The target was the iron dicitrate transport regulator FecR from Pseudomonadota.

FecR sequence: MEPWPADRQRQRLDDFVAELGRYRQGWLRCDPAVGHLRISGTFALGDSEQTLQALVDALPIRAQRRTRFWVTLTAA

Starting antibody Fv, with heavy (HC) and light (LC) chains each numbered sequentially: VH: EVQLVESGGGLVQPGGSLRLSCAASGFTLSSSNMHWVRQATGKGLEWVSGIIKNVIIVYPDSVKGRFTISRENAKNSLYLQMNSLRAGDTAVYYCARFLSHSEDKPNGKDVWGQGTTVTVSS VL: DIQMTQSPSTLSASVGDRVTITCRASQSVFRLLAWYQQKPGKAPKLLIYKADNLASGVPSRFSGSGSGTEFTLTISSLQPDDFATYYCKQNLLTPTFGQGTKVEIK

Predicted structure:
Amino acid sequence: MEPWPADRQRQRLDDFVAELGRYRQGWLRCDPAVGHLRISGTFALGDSEQTLQALVDALPIRAQRRTRFWVTLTAA
Amino acid sequence: EVQLVESGGGLVQPGGSLRLSCAASGFTLSSSNMHWVRQATGKGLEWVSGIIKNVIIVYPDSVKGRFTISRENAKNSLYLQMNSLRAGDTAVYYCARFLSHSEDKPNGKDVWGQGTTVTVSS
Amino acid sequence: DIQMTQSPSTLSASVGDRVTITCRASQSVFRLLAWYQQKPGKAPKLLIYKADNLASGVPSRFSGSGSGTEFTLTISSLQPDDFATYYCKQNLLTPTFGQGTKVEIK
């Protein structure tokens, strides 16, 4: 499945992260402190780990990993 | 040595199209945060597109729908397809790798090309 | 779009002066703010990243400060090589530049 998709217009980060979580195993959630951040653009969902790393590069957030299957995005 | 070289600029009529190229050497383009930035003569810098680690593509409203950023991994090259060009698109266009904020490197720096000139004029 | 507003737009100074340039963001950019130097006919050169980190090869007379919506670039003792135009850039997902500050010889 190649969901090179829909252009996003000021989507909440927590909503996007919930969507991204459907393309991977395990727990992926946004800390409430960063869930309100807005994102725009076109995002690849098929490589969910690289997309997660790209978000960490482009937003003031950090991926807090308890295991590779338990990830929370927190304020950087 | 890390380098970016732009090409493909030129004179084009309003409504026309032009494709800019940017050849990267010394690093892998697809794992980098790549951008196009333009500057009209005597004016400031204006960001016009980005592709982040091959998975995120972004544009400002001023060029969205008219410009398309892409890359060709086999050639380690970045492109900007510019359609429906207007006089206001006249500028020097730079290709750049922006420093990733998530890397904890004390000697970080951007990489910029020298620019290629696009002139939109009848 | 996050608007970045620099002040002053033009600044006249002498060699040896302390120079301060301010950049304001229309909403918080946290610490994701960079400063660039540009000379005529050249590509911009990164000076400061993440608000206060000196980029590779940049003289220590340059420093940055700030967070959130207000940021400052300081040149502690202006040198002849520092006459240039300076830009701030917020470095979030859709970056934007300030309009620039030209530093001229007095």

All structures and changes in binding described here came from computation, not experiment.

In silico, the first candidate, HC p.Lys53Thr in CDR-H2, lowered affinity for FecR. The lysine had lain against target Gln50 and Ala54 and formed a salt bridge with Asp57. Short, neutral threonine only grazed the first two and lost the bridge, which probably explained the decline. The starting design remained the running best.

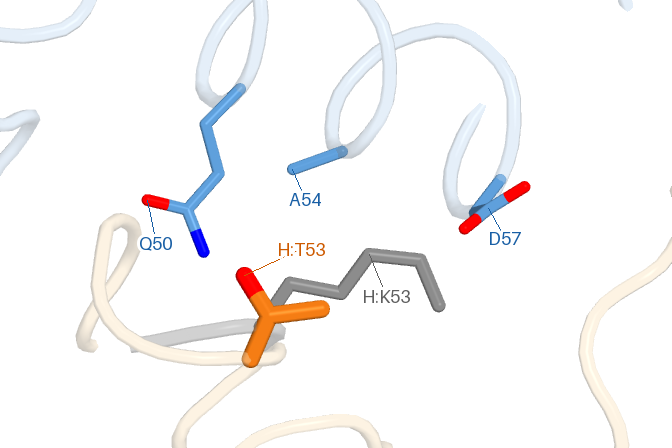
HC p.Lys53Thr is shown with the old side chain in gray, the new one in orange, and target Gln50, Ala54 and Asp57 in blue. The close-ups each come from a single predicted structure, whose polar contacts are dashed; the discussion ignores those that don't recur across predictions.

When LC p.Phe30Leu was applied in CDR-L1, predicted binding weakened, and the mutation was dropped. Both side chains touched target Pro60, but an aromatic face may have suited the proline ring better. Elsewhere, HC Asn33 and HC Ser100 lost their hydrogen bonds to target Asp57.

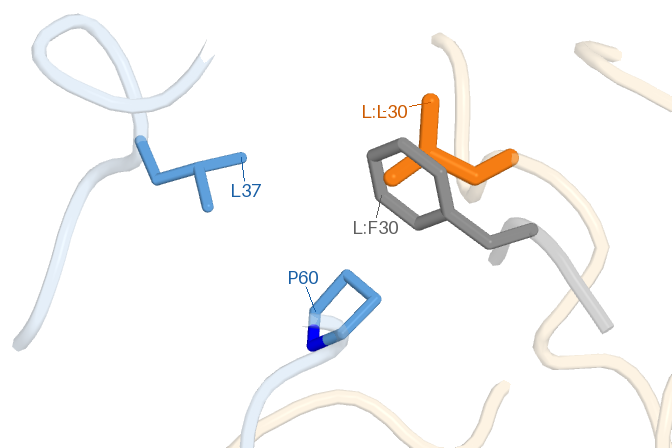
LC p.Phe30Leu is shown beside target Leu37 and Pro60.

HC p.Val55Leu in CDR-H2 was flagged for a large predicted loss of affinity and discarded. Valine had nestled against target Ala44, Gln50 and Thr51. Leucine kept the backbone hydrogen bond to Ala44, but its side chain left Ala44 and Thr51 for Ala54, suggesting that it was too long for the original niche.

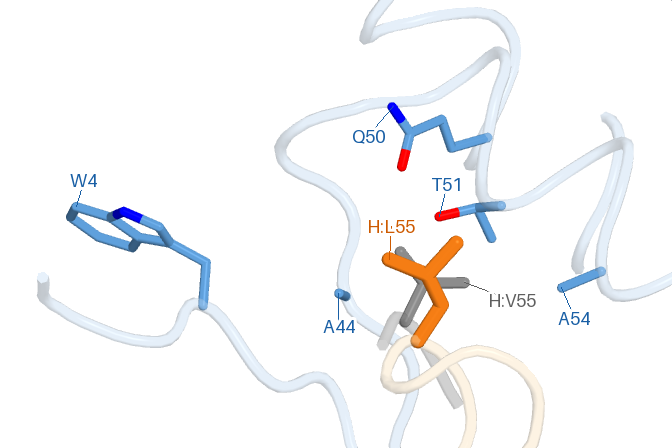
HC p.Val55Leu is shown among target Ala44, Gln50, Thr51 and Ala54.

Introducing HC p.Ile56Leu, one residue along, brought a decline in modelled binding, so isoleucine stayed. It had spanned target Phe43 and Ala54, whereas leucine touched Gly41 and Phe43. Moving the side chain's branch apparently cost a useful hold on the helix carrying Ala54.

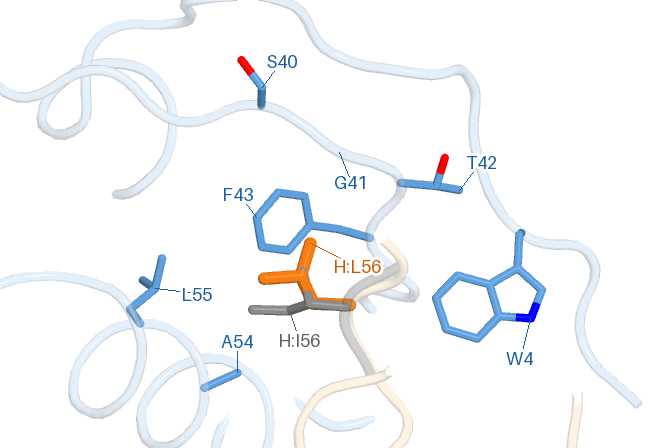
HC p.Ile56Leu is shown with target Gly41, Phe43 and Ala54.

Once HC p.Asn54Asp/p.Val55Ala was in place, the antibody was predicted to bind about as before, and the running best stood. HC residue 54 only brushed target Trp4 and Gln50 in either form. HC Ala55 preserved the backbone bond to target Ala44 and the contacts with Gln50 and Thr51, so a smaller side chain seemed tolerable, at least in this pairing.

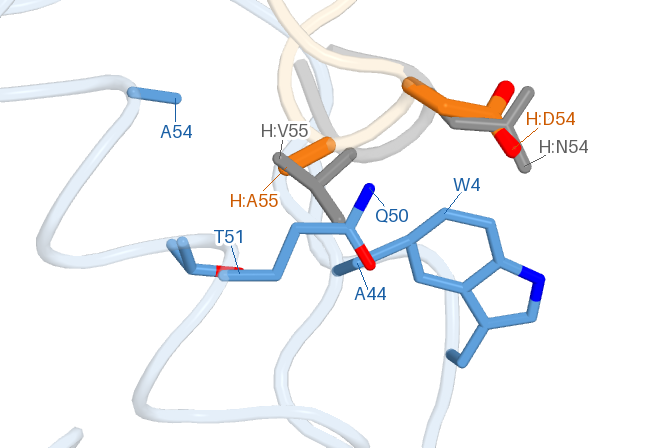
HC p.Asn54Asp/p.Val55Ala is shown near target Trp4, Ala44, Gln50 and Thr51.

In silico, HC p.Val58His/LC p.Leu93Val reduced affinity, and neither mutation was kept. In CDR-H2, histidine turned a glancing contact into a hydrogen bond with the backbone of target Ser40. In CDR-L3, valine retained the backbone bond to target Ala58 but gave up leucine's packing against Ile39 and Ala58. A salt bridge from framework HC Lys64 to target Asp7 also disappeared. Lost nonpolar contact may have outweighed the new bond, though neither mutation was tested alone.

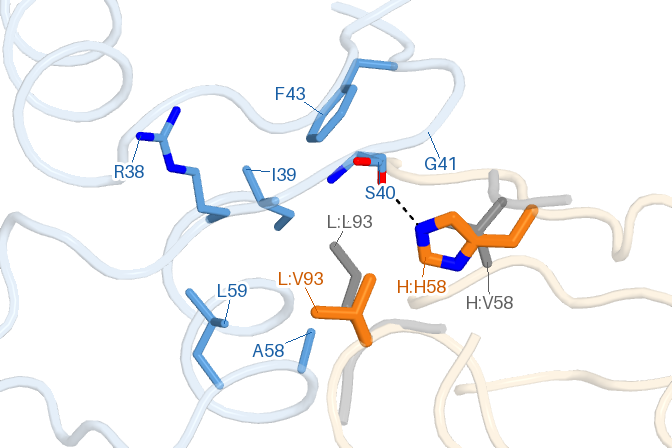
HC p.Val58His/LC p.Leu93Val is shown with target Ile39, Ser40, Gly41 and Ala58.

When LC p.Phe30Tyr/p.Leu32Met was applied, predicted binding strengthened, and this candidate became the running best. Both original CDR-L1 residues had rested on target Pro60 alone. Tyrosine kept an aromatic ring there and also reached Leu37, while flexible methionine lay along Ala58, Leu59 and Pro60. Broader coverage of this nonpolar patch was the likely benefit, but the credit could not be divided between the two.

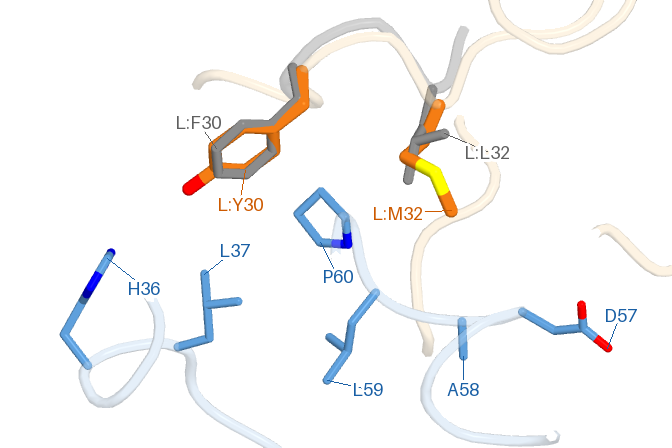
LC p.Phe30Tyr/p.Leu32Met is shown with target Leu37, Ala58, Leu59 and Pro60.

HC p.Lys53Tyr/p.Ile56Phe was flagged for a predicted affinity loss and set aside. Tyrosine lay along the target helix and hydrogen-bonded to Asp57, but could not reproduce lysine's salt bridge. Phenylalanine kept target Phe43 while exchanging Ala54 for Ser40 and Gly41. Either the missing charge or the displaced packing could have been responsible.

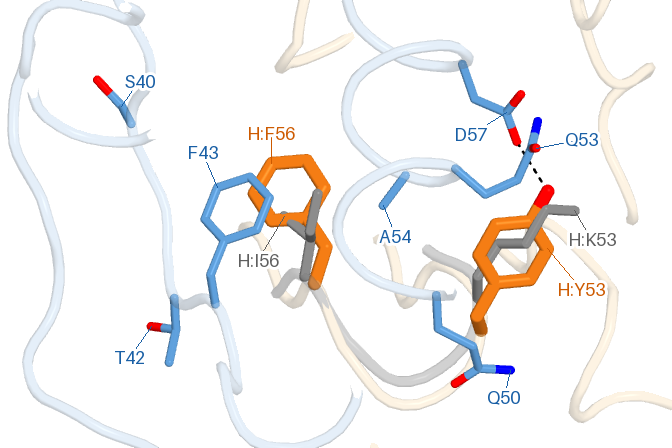
HC p.Lys53Tyr/p.Ile56Phe is shown with target Ser40, Phe43, Ala54 and Asp57.

Introducing HC p.Lys53Pro produced a steep decline in computed binding, and it was rejected. Lysine had engaged target Gln50, Gln53, Ala54 and Asp57, but the proline variant could not be placed reliably, leaving its contacts unknown. Proline removed the charge and may also have distorted the loop.

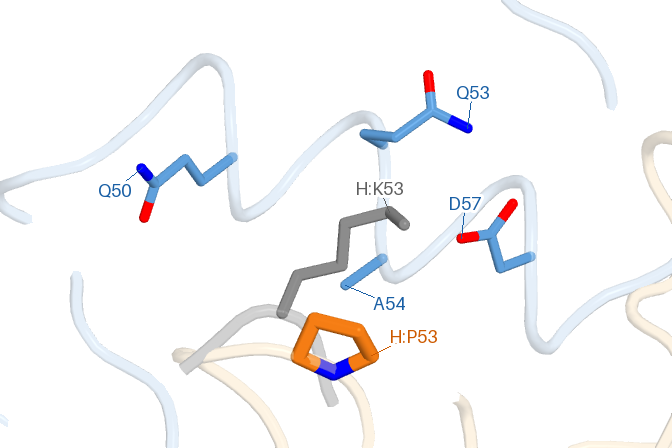
HC p.Lys53Pro is shown near target Gln50, Gln53, Ala54 and Asp57.

Once HC p.Lys53Arg was in place, the antibody was predicted to bind more tightly, and the mutation joined the running best. Arginine preserved the salt bridge and the contacts with target Gln53 and Ala54, leaving Gln50 to lie against Asp57 itself. Its broad guanidinium group probably fitted the carboxylate better, even though HC His101 and HC Ser102 each lost a backbone hydrogen bond to that aspartate.

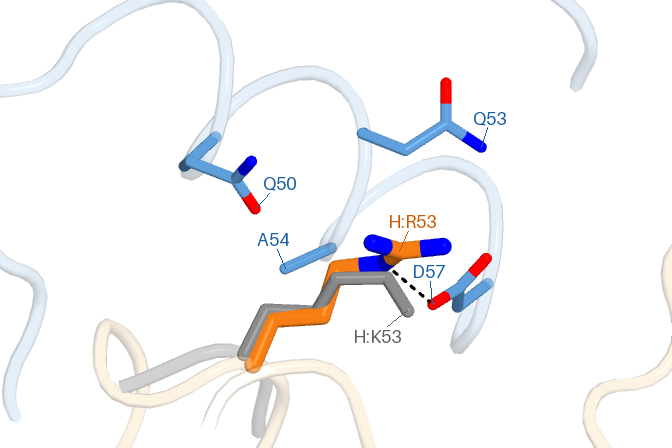
HC p.Lys53Arg is shown beside target Gln50, Gln53, Ala54 and Asp57.

In silico, HC p.Ile56Met lowered affinity and was not retained. Methionine still met target Phe43 but no longer Ala54, again suggesting that isoleucine's compact, branched shape mattered more than hydrophobicity alone.

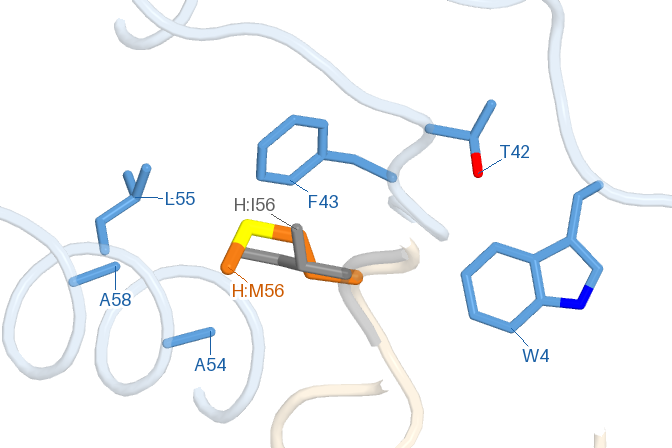
HC p.Ile56Met is shown with target Phe43, Ala54 and Leu55.

When HC p.Pro106Ala was applied in CDR-H3, predicted binding persisted essentially unchanged. Neither residue made lasting contact with FecR, consistent with a position outside the interface. The running best kept its proline.

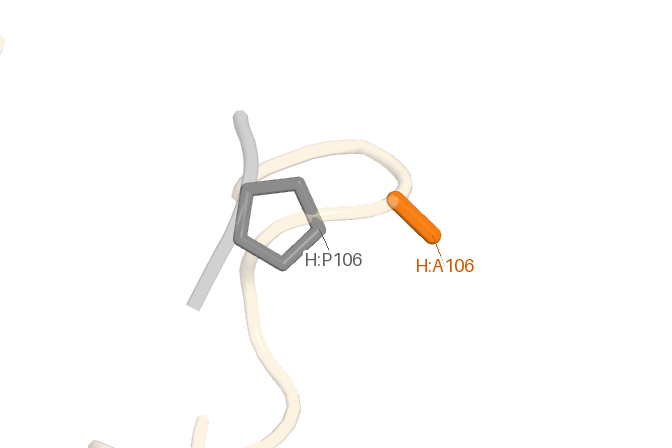
HC p.Pro106Ala is shown with the old binder overlaid on the new pose and no target residue near enough to draw.

HC p.Val55Pro was flagged for a large drop in predicted affinity and went no further. The contacts did not explain this: proline kept valine's partners, including the backbone bond with target Ala44, and added Ala54. Backbone strain from the ring was one possibility.

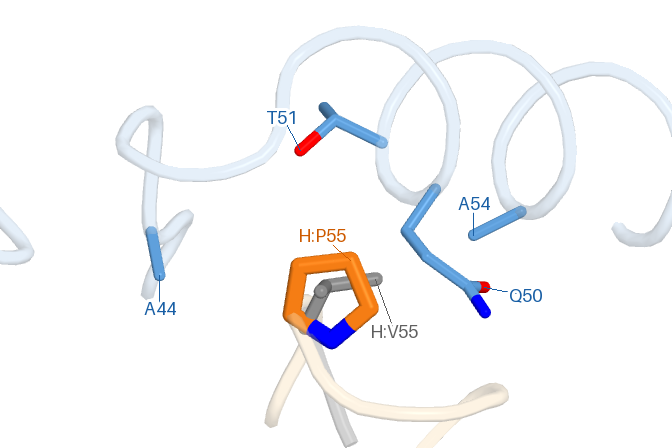
HC p.Val55Pro is shown among target Ala44, Gln50, Thr51 and Ala54.

Introducing HC p.Ile56Leu into the updated running best again gave a decline in modelled binding, and isoleucine was kept. As before, leucine held target Phe43 but traded Ala54 for Gly41. This time the salt bridge between HC Lys64 and target Asp7 was lost too.

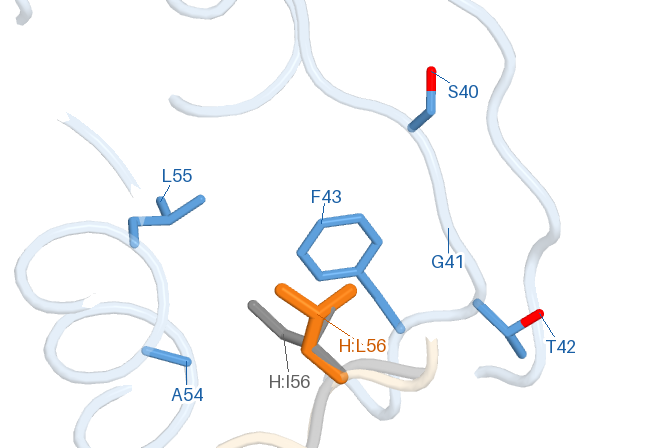
HC p.Ile56Leu is shown near target Gly41, Phe43 and Ala54.

Once LC p.Arg31Phe was in place in CDR-L1, the antibody was expected to bind more tightly, making this candidate the running best. Arginine had found no stable partner on FecR, whereas phenylalanine settled against target Pro60 and Ala76. The ring seemed to extend the nonpolar surface already presented by LC Tyr30 and LC Met32.

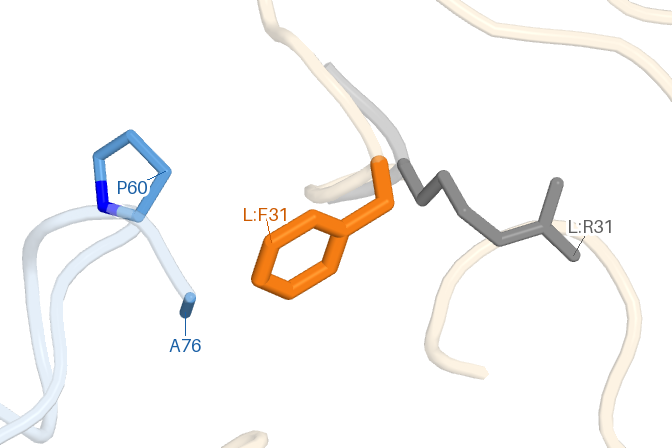
LC p.Arg31Phe is shown beside target Pro60 and Ala76.

In silico, HC p.Ile52Tyr in CDR-H2 left affinity about the same and was not carried forward. Its contact moved from target Ala54 to Ala58, and HC Arg53 lost its packing against target Asp57. The exchange appeared roughly even.

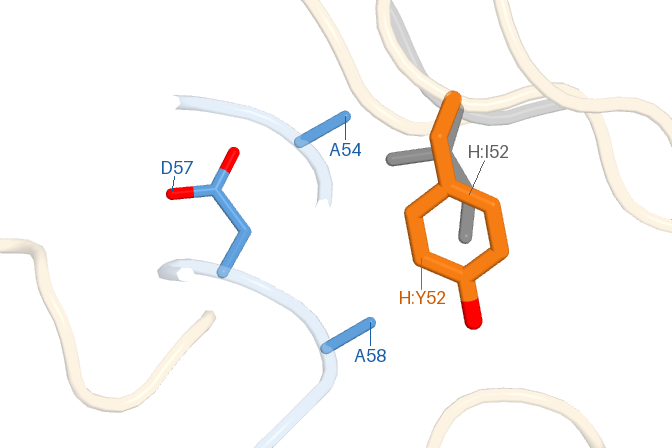
HC p.Ile52Tyr is shown with target Ala54, Asp57 and Ala58.

When HC p.His101Val was applied in CDR-H3, predicted binding weakened, so histidine remained. It had hydrogen-bonded to the backbone of target Val56 and Leu59. Valine still touched target Asp57, but its nonpolar side chain could not supply those bonds, and a new one from HC Ser100 to Asp57 apparently failed to compensate.

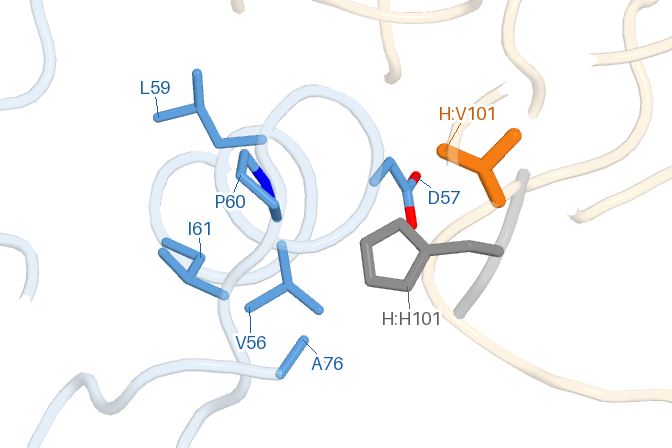
HC p.His101Val is shown with target Val56, Asp57 and Leu59.

The best design overall combined HC p.Lys53Arg with LC p.Phe30Tyr/p.Arg31Phe/p.Leu32Met. It was predicted to bind far better than the starting antibody, and its interface was modelled with confidence.

Final sequence: VH: EVQLVESGGGLVQPGGSLRLSCAASGFTLSSSNMHWVRQATGKGLEWVSGIIRNVIIVYPDSVKGRFTISRENAKNSLYLQMNSLRAGDTAVYYCARFLSHSEDKPNGKDVWGQGTTVTVSS VL: DIQMTQSPSTLSASVGDRVTITCRASQSVYFMLAWYQQKPGKAPKLLIYKADNLASGVPSRFSGSGSGTEFTLTISSLQPDDFATYYCKQNLLTPTFGQGTKVEIK

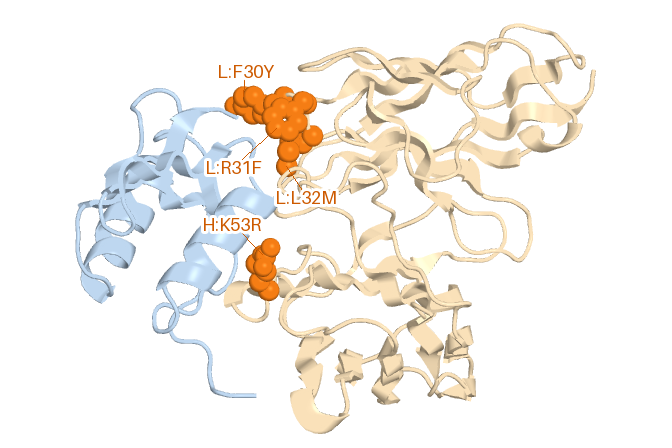
The whole final complex is shown with FecR in pale blue, the antibody in pale orange, and side chains differing from the start as orange spheres.

The predictions favored a binder that met FecR Asp57 with a long, positive side chain at HC 53, preferably arginine, supported by hydrogen bonds from HC Asn33 and HC Ser102 and by HC His101 gripping the nearby target backbone. Around target Pro60 they favored broad nonpolar coverage, with aromatic rings at LC 30 and 31 and methionine at LC 32. Backbone hydrogen bonds from HC Val55, HC Ile57 and LC Leu93 held target Ala44, Thr42 and Ala58, respectively. Shape appeared to matter in CDR-H2, where HC 55 was best kept small and HC 56 did best as an isoleucine spanning target Phe43 and Ala54. The predictions argued against removing the charge at HC 53, placing leucine or proline at HC 55, reshaping HC Ile56, or giving up the ring at LC 30 or the hydrogen bonds at HC 101.